Side-chain substitutions in a minibinder against a Sphingobium general stress protein

The target, an FMN-binding split barrel domain-containing general stress protein from Sphingobium: MSMLLENLSRKMKEIDFAMLATHSGGGAIGSRLISNNREVDYDGSAWFFTEETTLMVSDFKADPAVNLSYQGKSGLFSRRPFFLAVQGTAMLIRDKDQFETHWTIGLEKWWPQGPQMPGLVLLKVIGERAHYWDGEEEGELLMDGAH

The starting minibinder, of 94 residues: SIYEEGKELMMNLWDAYADGNIDATIEAAEKLIEFFESRDPEIAERLKEFKAKAEKMKEEKLPFKPGYPEFFELYFMLQEIANAVEEFLDELEQ

Modelled complex:
């Protein structure tokens, strides 16, 4: 993992929620809040659990292109703004063995029934291009999302 | 200090919300309301609105987790409150 990616990963782990933008049909784009798993490092793919009943799940079937953005502060009272926008591709995974692999104990706060809860789905967002703003520093990272 | 107390109370509210604990979220909001009622009534009013919405979600048994619109609405309110609290506390640092 590159030094830049390691730095972005550390900053992302300080952020509780991300915004996921999806195609909602007819040329429209929808956005919603999604919980960031602060227990795992970002390596170019982000993994989220969600529920089949949420509107965003159907969006991926039509067009898997997404934008995943993180708006944070490094700490609640930090003066150094941090923003990250990740251009990527979403994949829905319903294989329950993969749920067990990506489950961490901290997720029980959202889904107390655990990874085998009916209606649970796993979302993988493969990052392709990230643009970041870290204070006055701005940059871009092209990611090889194949792995 | 008043600064440190206000900061801790705000962090407790944010952490309770981010932990998905609706009871702790309501309790933390009440403590912040008590802190701000005499110090900045406008912030206290925003906190009362936040608390009332969380209480309504609890009464109606609405999902208190990401992916649902009511939880998202609270997140926006929380961000506005946190910004206002930070501005208030910054003015205390002299």

The site centred on a hydrophobic patch formed by target F17, M19, L33 and W110, covered by binder Y17 and A18 in helix 1, P66 in a loop, and F71, F72 and Y75 in helix 4. Binder loop residues K65 and Y68 engaged target E51. Binder W14 hydrogen-bonded to target D16, and both helices met a target loop bearing L76 and F77.

All structures and outcomes here were computed, not measured. Each mutant was made from and compared with the reference, the best design so far. Residues belong to the binder unless assigned to the target.

1. The substitution Y75S was predicted to underperform the reference. In helix 4, the tyrosine had rested against target F17 and L33, whereas serine only grazed the latter. F72 gained contacts, but W14 and E86 lost theirs with target L76 and F77. A small polar side chain probably left the hydrophobic patch poorly covered.

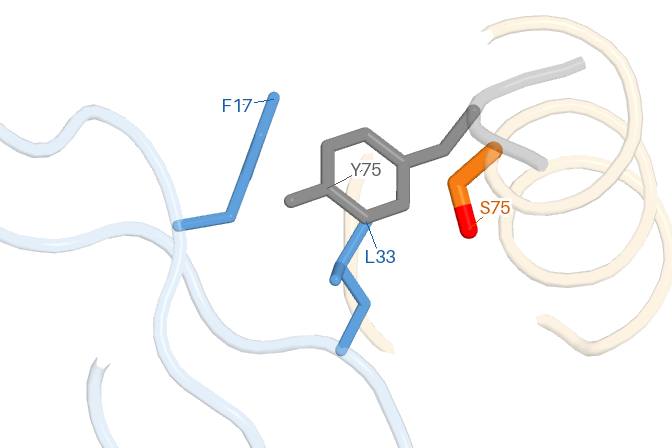
Y75S beside target F17 and L33, with the old side chain gray, the new one orange and target residues blue. Only one of the repeated predictions is pictured each time, with dashes for its possible hydrogen bonds; the text goes by what most predictions agree on, which may be fewer bonds.

2. When K65Y was assessed, the binder fell far below the reference in predicted binding. The loop lysine had formed a salt bridge with target E51, lain against target W110 and hydrogen-bonded to its backbone. The mutant could not be placed reliably, so its contacts were unknown, although tyrosine lacks the charge needed for that bridge.

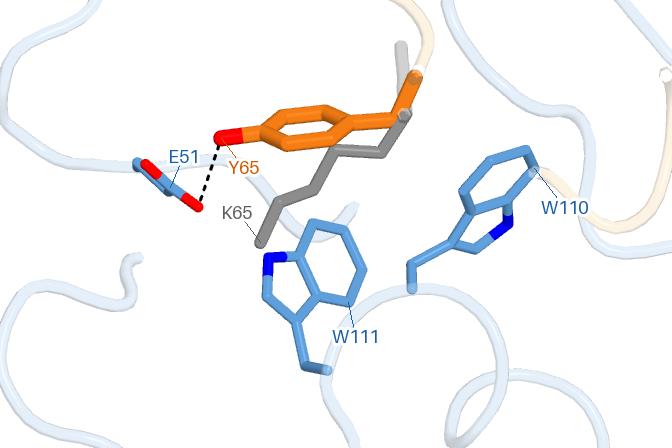
K65Y with target E51, W110 and W111.

3. The expected effect of D19K was weaker binding. Both side chains at this helix 1 position merely brushed target K109 and W110, but neighbouring A18 lost its backbone hydrogen bond to target K109. Bringing a positive charge near that lysine may have unsettled this edge of the site.

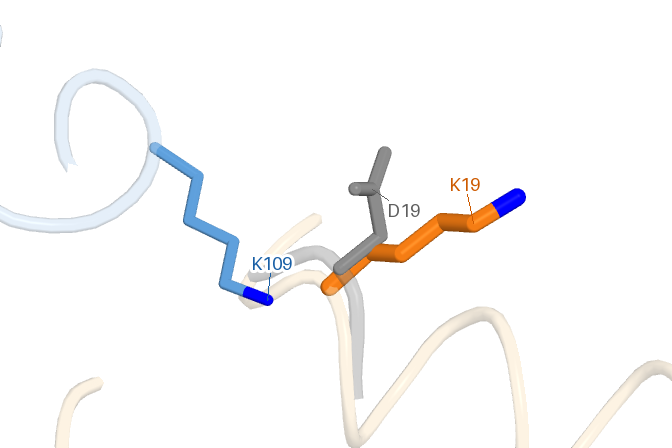
D19K near target K109.

4. The complex with the Y68T+F72Y+E86I mutant was modelled as about as tight as the reference complex, and the substitutions were not kept. T68 gave up the hydrogen bond and packing with target E51, and K65 lost its bond to the target W110 backbone. Y72 left target M19 but bonded to the backbone of target L33, while I86 still met target F77. Gains and losses may have cancelled.

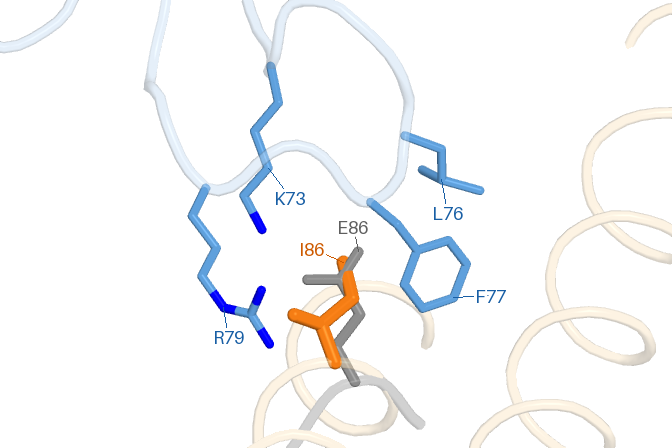
E86I among target K73, L76, F77 and R79.

5. Against the reference, K65L was computed to be worse. Leucine preserved the packing with target W110 but could supply neither the salt bridge nor the hydrogen bond. Since the mutant declined despite a new backbone bond between G67 and target L33, the lysine's charged tip appeared to matter beyond its hydrocarbon stem.

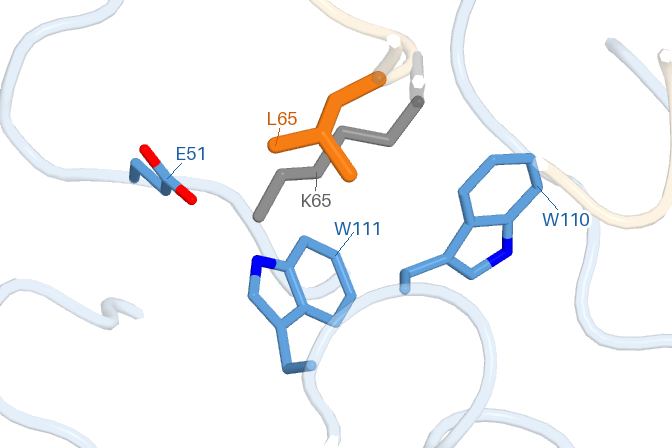
K65L with target E51, W110 and W111.

6. The set Y17I+K65Q+F71I stood far below the reference in the predictions. It removed two aromatic rings from target F17, one of which had also reached target L33 and W110, along with the charge facing target E51. No dependable binding arrangement emerged, and the damage could not be assigned to any one substitution.

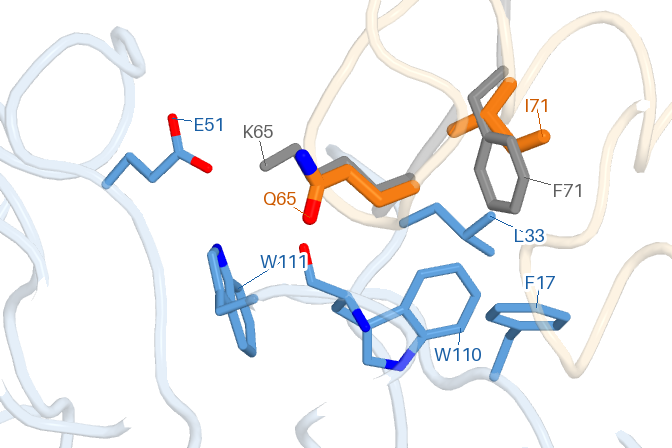
K65Q+F71I, laid onto the earlier design's pose, with target F17, L33, E51, W110 and W111.

7. On assessment, K65R+F72W+V85L was predicted to underperform the reference. Arginine kept the bridge to target E51 but not the bond to the target W110 backbone. W72 exchanged target M19 for F17, and P66 lost contact with target F17 and I34. Position 85 made no steady contact either way. The bulkier residues at 65 and 72 may have disturbed the seating of the loop.

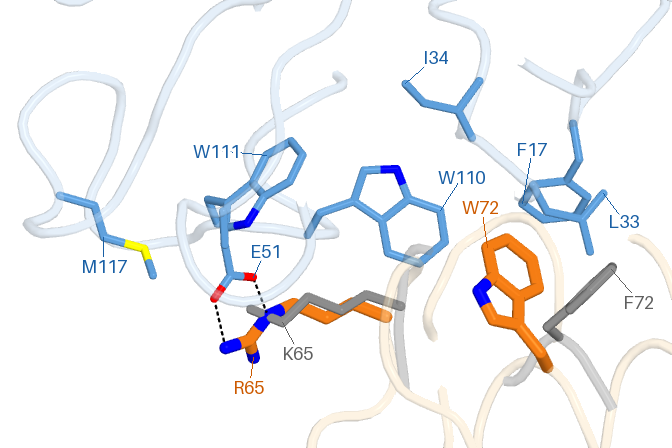
K65R+F72W with target residues including F17, L33, I34, E51 and W110.

8. The likely effect of Y75Q, as modelled, was to weaken binding. Glutamine still reached target L33 but not F17, and a new salt bridge between E86 and target R79 did not make up the difference. Together with Y75S, this suggested that position 75 needed enough nonpolar surface to span both hydrophobic residues.

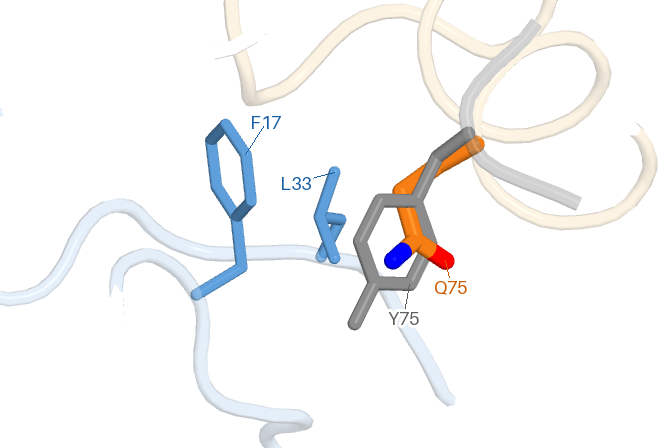
Y75Q beside target F17 and L33.

9. The E86A mutant was predicted to form a tighter complex, and it became the reference. In helix 4, glutamate had lain against target F77, while alanine met target L76 instead. Removing a carboxylate from this nonpolar loop plausibly reduced the cost of shedding water. Small size may also have helped, though isoleucine had been tried only alongside other substitutions.

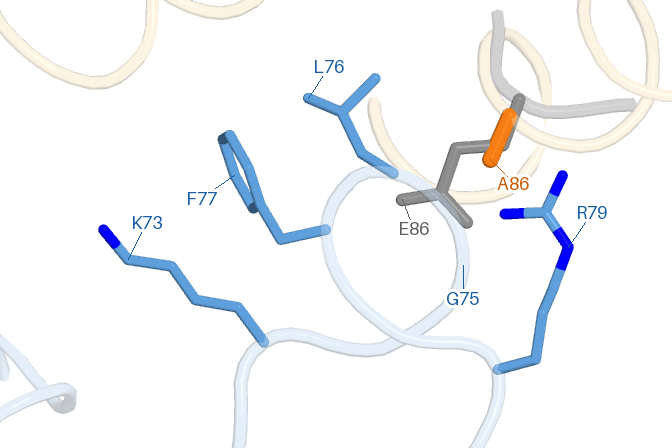
E86A among target K73, G75, L76, F77 and R79.

10. Against the new reference, Y17P+A18I+F64G was computed to be far worse. Y17 and A18 had both met target F17, with A18 also engaging target D16 and K109, while F64 had only skimmed target W110. The mutant's position on the target was too uncertain to interpret. Proline could have disrupted helix 1, isoleucine crowded a close contact, or glycine loosened the loop.

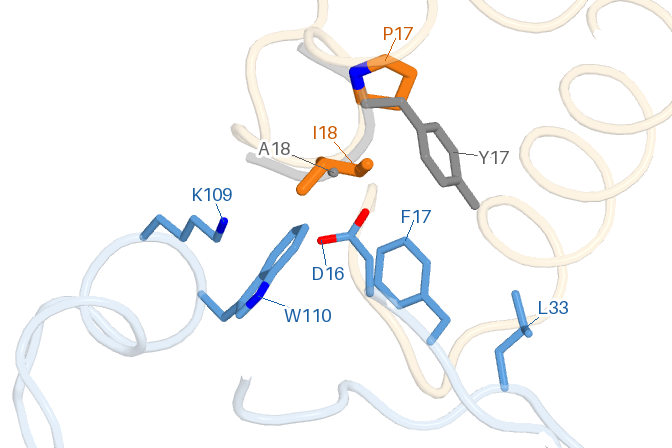
Y17P+A18I with target D16, F17, L33, K109 and W110.

11. The set M11F+P66A+Q79D was predicted to underperform the reference by a wide margin. F11 in helix 1 added contact with target L76, but A66 no longer reached target W110, and D79 lost a faint contact with target Q71. F71 also parted from target L33, and the A18 bond to target K109 disappeared. The rigid proline may have organised this region, but its replacement was not tested alone.

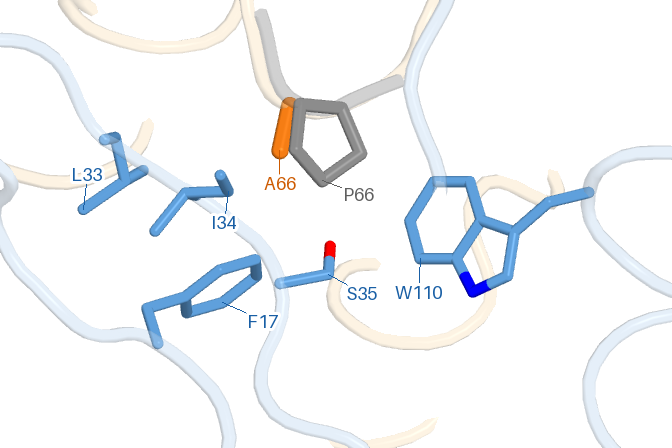
P66A with target F17, L33, I34, S35 and W110.

12. When E42K was assessed, the modelled binder performed like the reference, which was retained. Neither residue at this helix 3 position held a steady contact with the target, which probably explained why a charge reversal was tolerated.

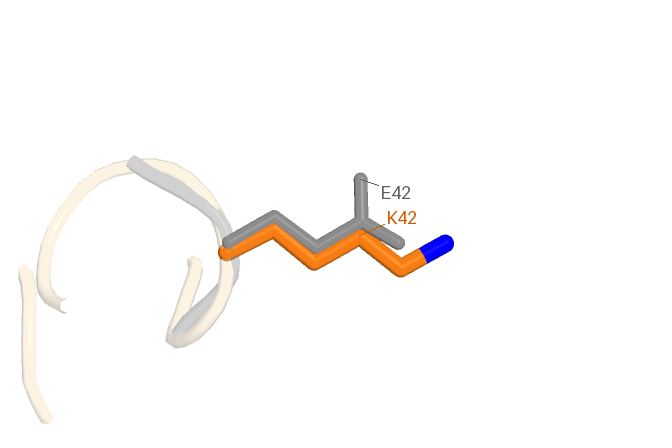
E42K, with no target residue near enough to be drawn.

13. The expected effect of D19F+F72L+Y75L was much weaker binding. F19 settled against target K109, and L75 kept both partners of the tyrosine. L72, however, retained only target L33, losing target M19 and R32, and K65 lost its bond to the target W110 backbone. The two leucines may have covered the patch less fully than the rings, although the individual effects were not separated.

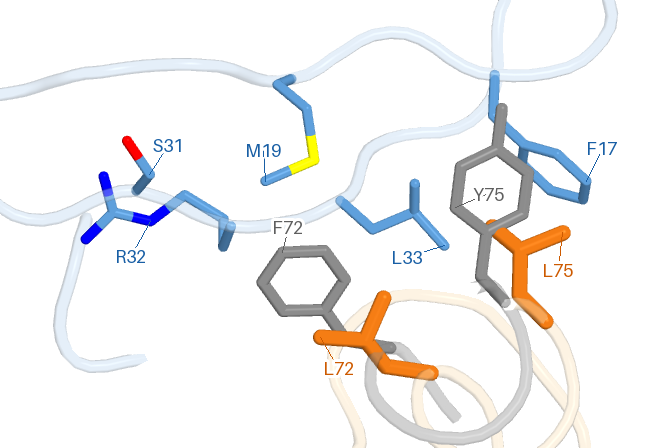
F72L+Y75L with target F17, M19, S31, R32 and L33.

14. The E93Y mutant was predicted to bind about as tightly as the reference and was not carried forward. Near the end of helix 4, glutamate had made only marginal contact with target R79, and tyrosine found no steady partner. The position appeared peripheral.

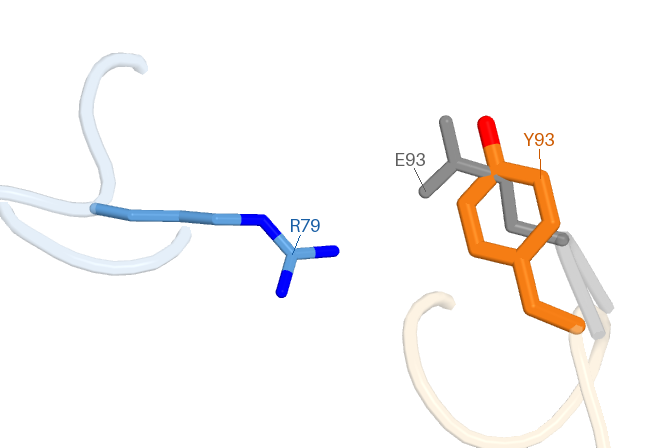
E93Y near target R79.

15. Against the reference, M10A was computed to be roughly equivalent, and methionine was retained. Both residues at this helix 1 position touched target L76, which V85 also reached in the mutant. The long side chain seemed dispensable, perhaps because the valine compensated.

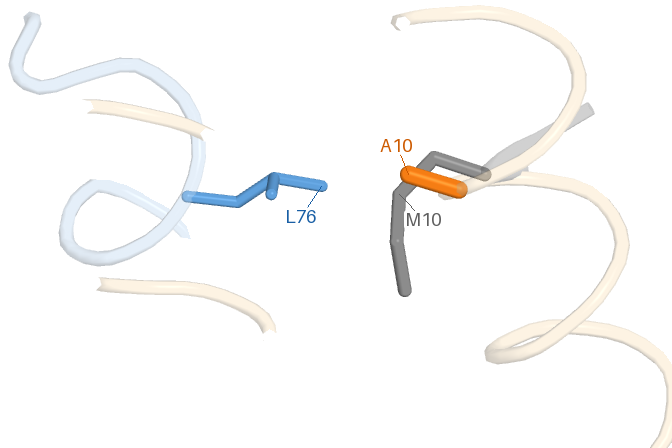
M10A beside target L76.

16. The set F72Q+N83D+D90E, all in helix 4, was predicted to outperform the reference and replaced it. Q72 kept the packing with target R32 and L33 and hydrogen-bonded to the backbone of target S31 and L33, while F76 took over the contact with target M19. D83 and E90 had no steady partners, so a light contact with target S74 and a salt bridge with target R79 were lost. An amide can both donate and accept hydrogen bonds at an exposed strand, making Q72 a plausible source of the gain, though no mutant isolated it.

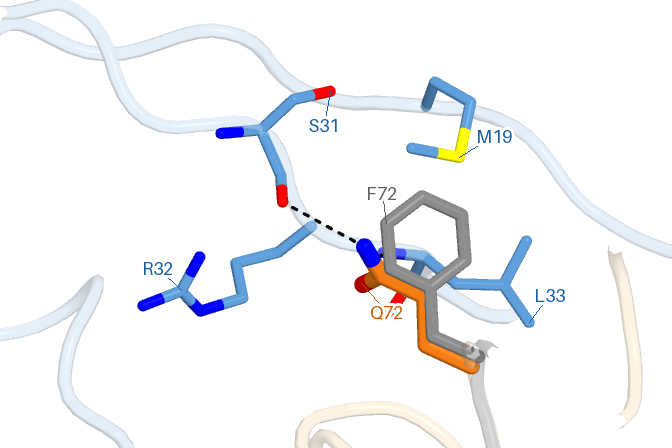
F72Q with target M19, S31, R32 and L33.

The best design overall carried F72Q+N83D+E86A+D90E. Its interface was modelled with confidence, and it was predicted to bind far better than the starting design.

Its sequence: SIYEEGKELMMNLWDAYADGNIDATIEAAEKLIEFFESRDPEIAERLKEFKAKAEKMKEEKLPFKPGYPEFQELYFMLQEIADAVAEFLEELEQ

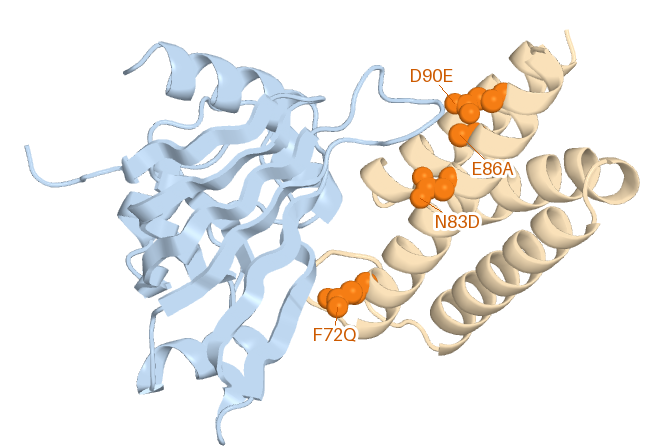
The whole final complex, with the target pale blue, the binder pale orange and side chains that differ from the start as orange spheres.

The predictions favoured a binder that covered target F17, L33 and W110 with aromatic residues at 17, 71 and 75, supported by a small alanine at 18 and proline at 66. Of these, only position 75 was tested alone. Lysine was preferred at 65, where it combined a salt bridge to target E51 with packing and a hydrogen bond at target W110. W14 and Y68 supplied hydrogen bonds to target D16 and E51, respectively. Alanine suited position 86 beside target L76, and the best combination placed glutamine at 72 against the target's strand backbone, with F76 covering target M19.

The predictions disfavoured smaller polar residues at 75, uncharged residues at 65, lysine at 19, and combinations that removed the loop proline or several central aromatic rings. The substitutions tried at 10, 42 and 93 made little difference.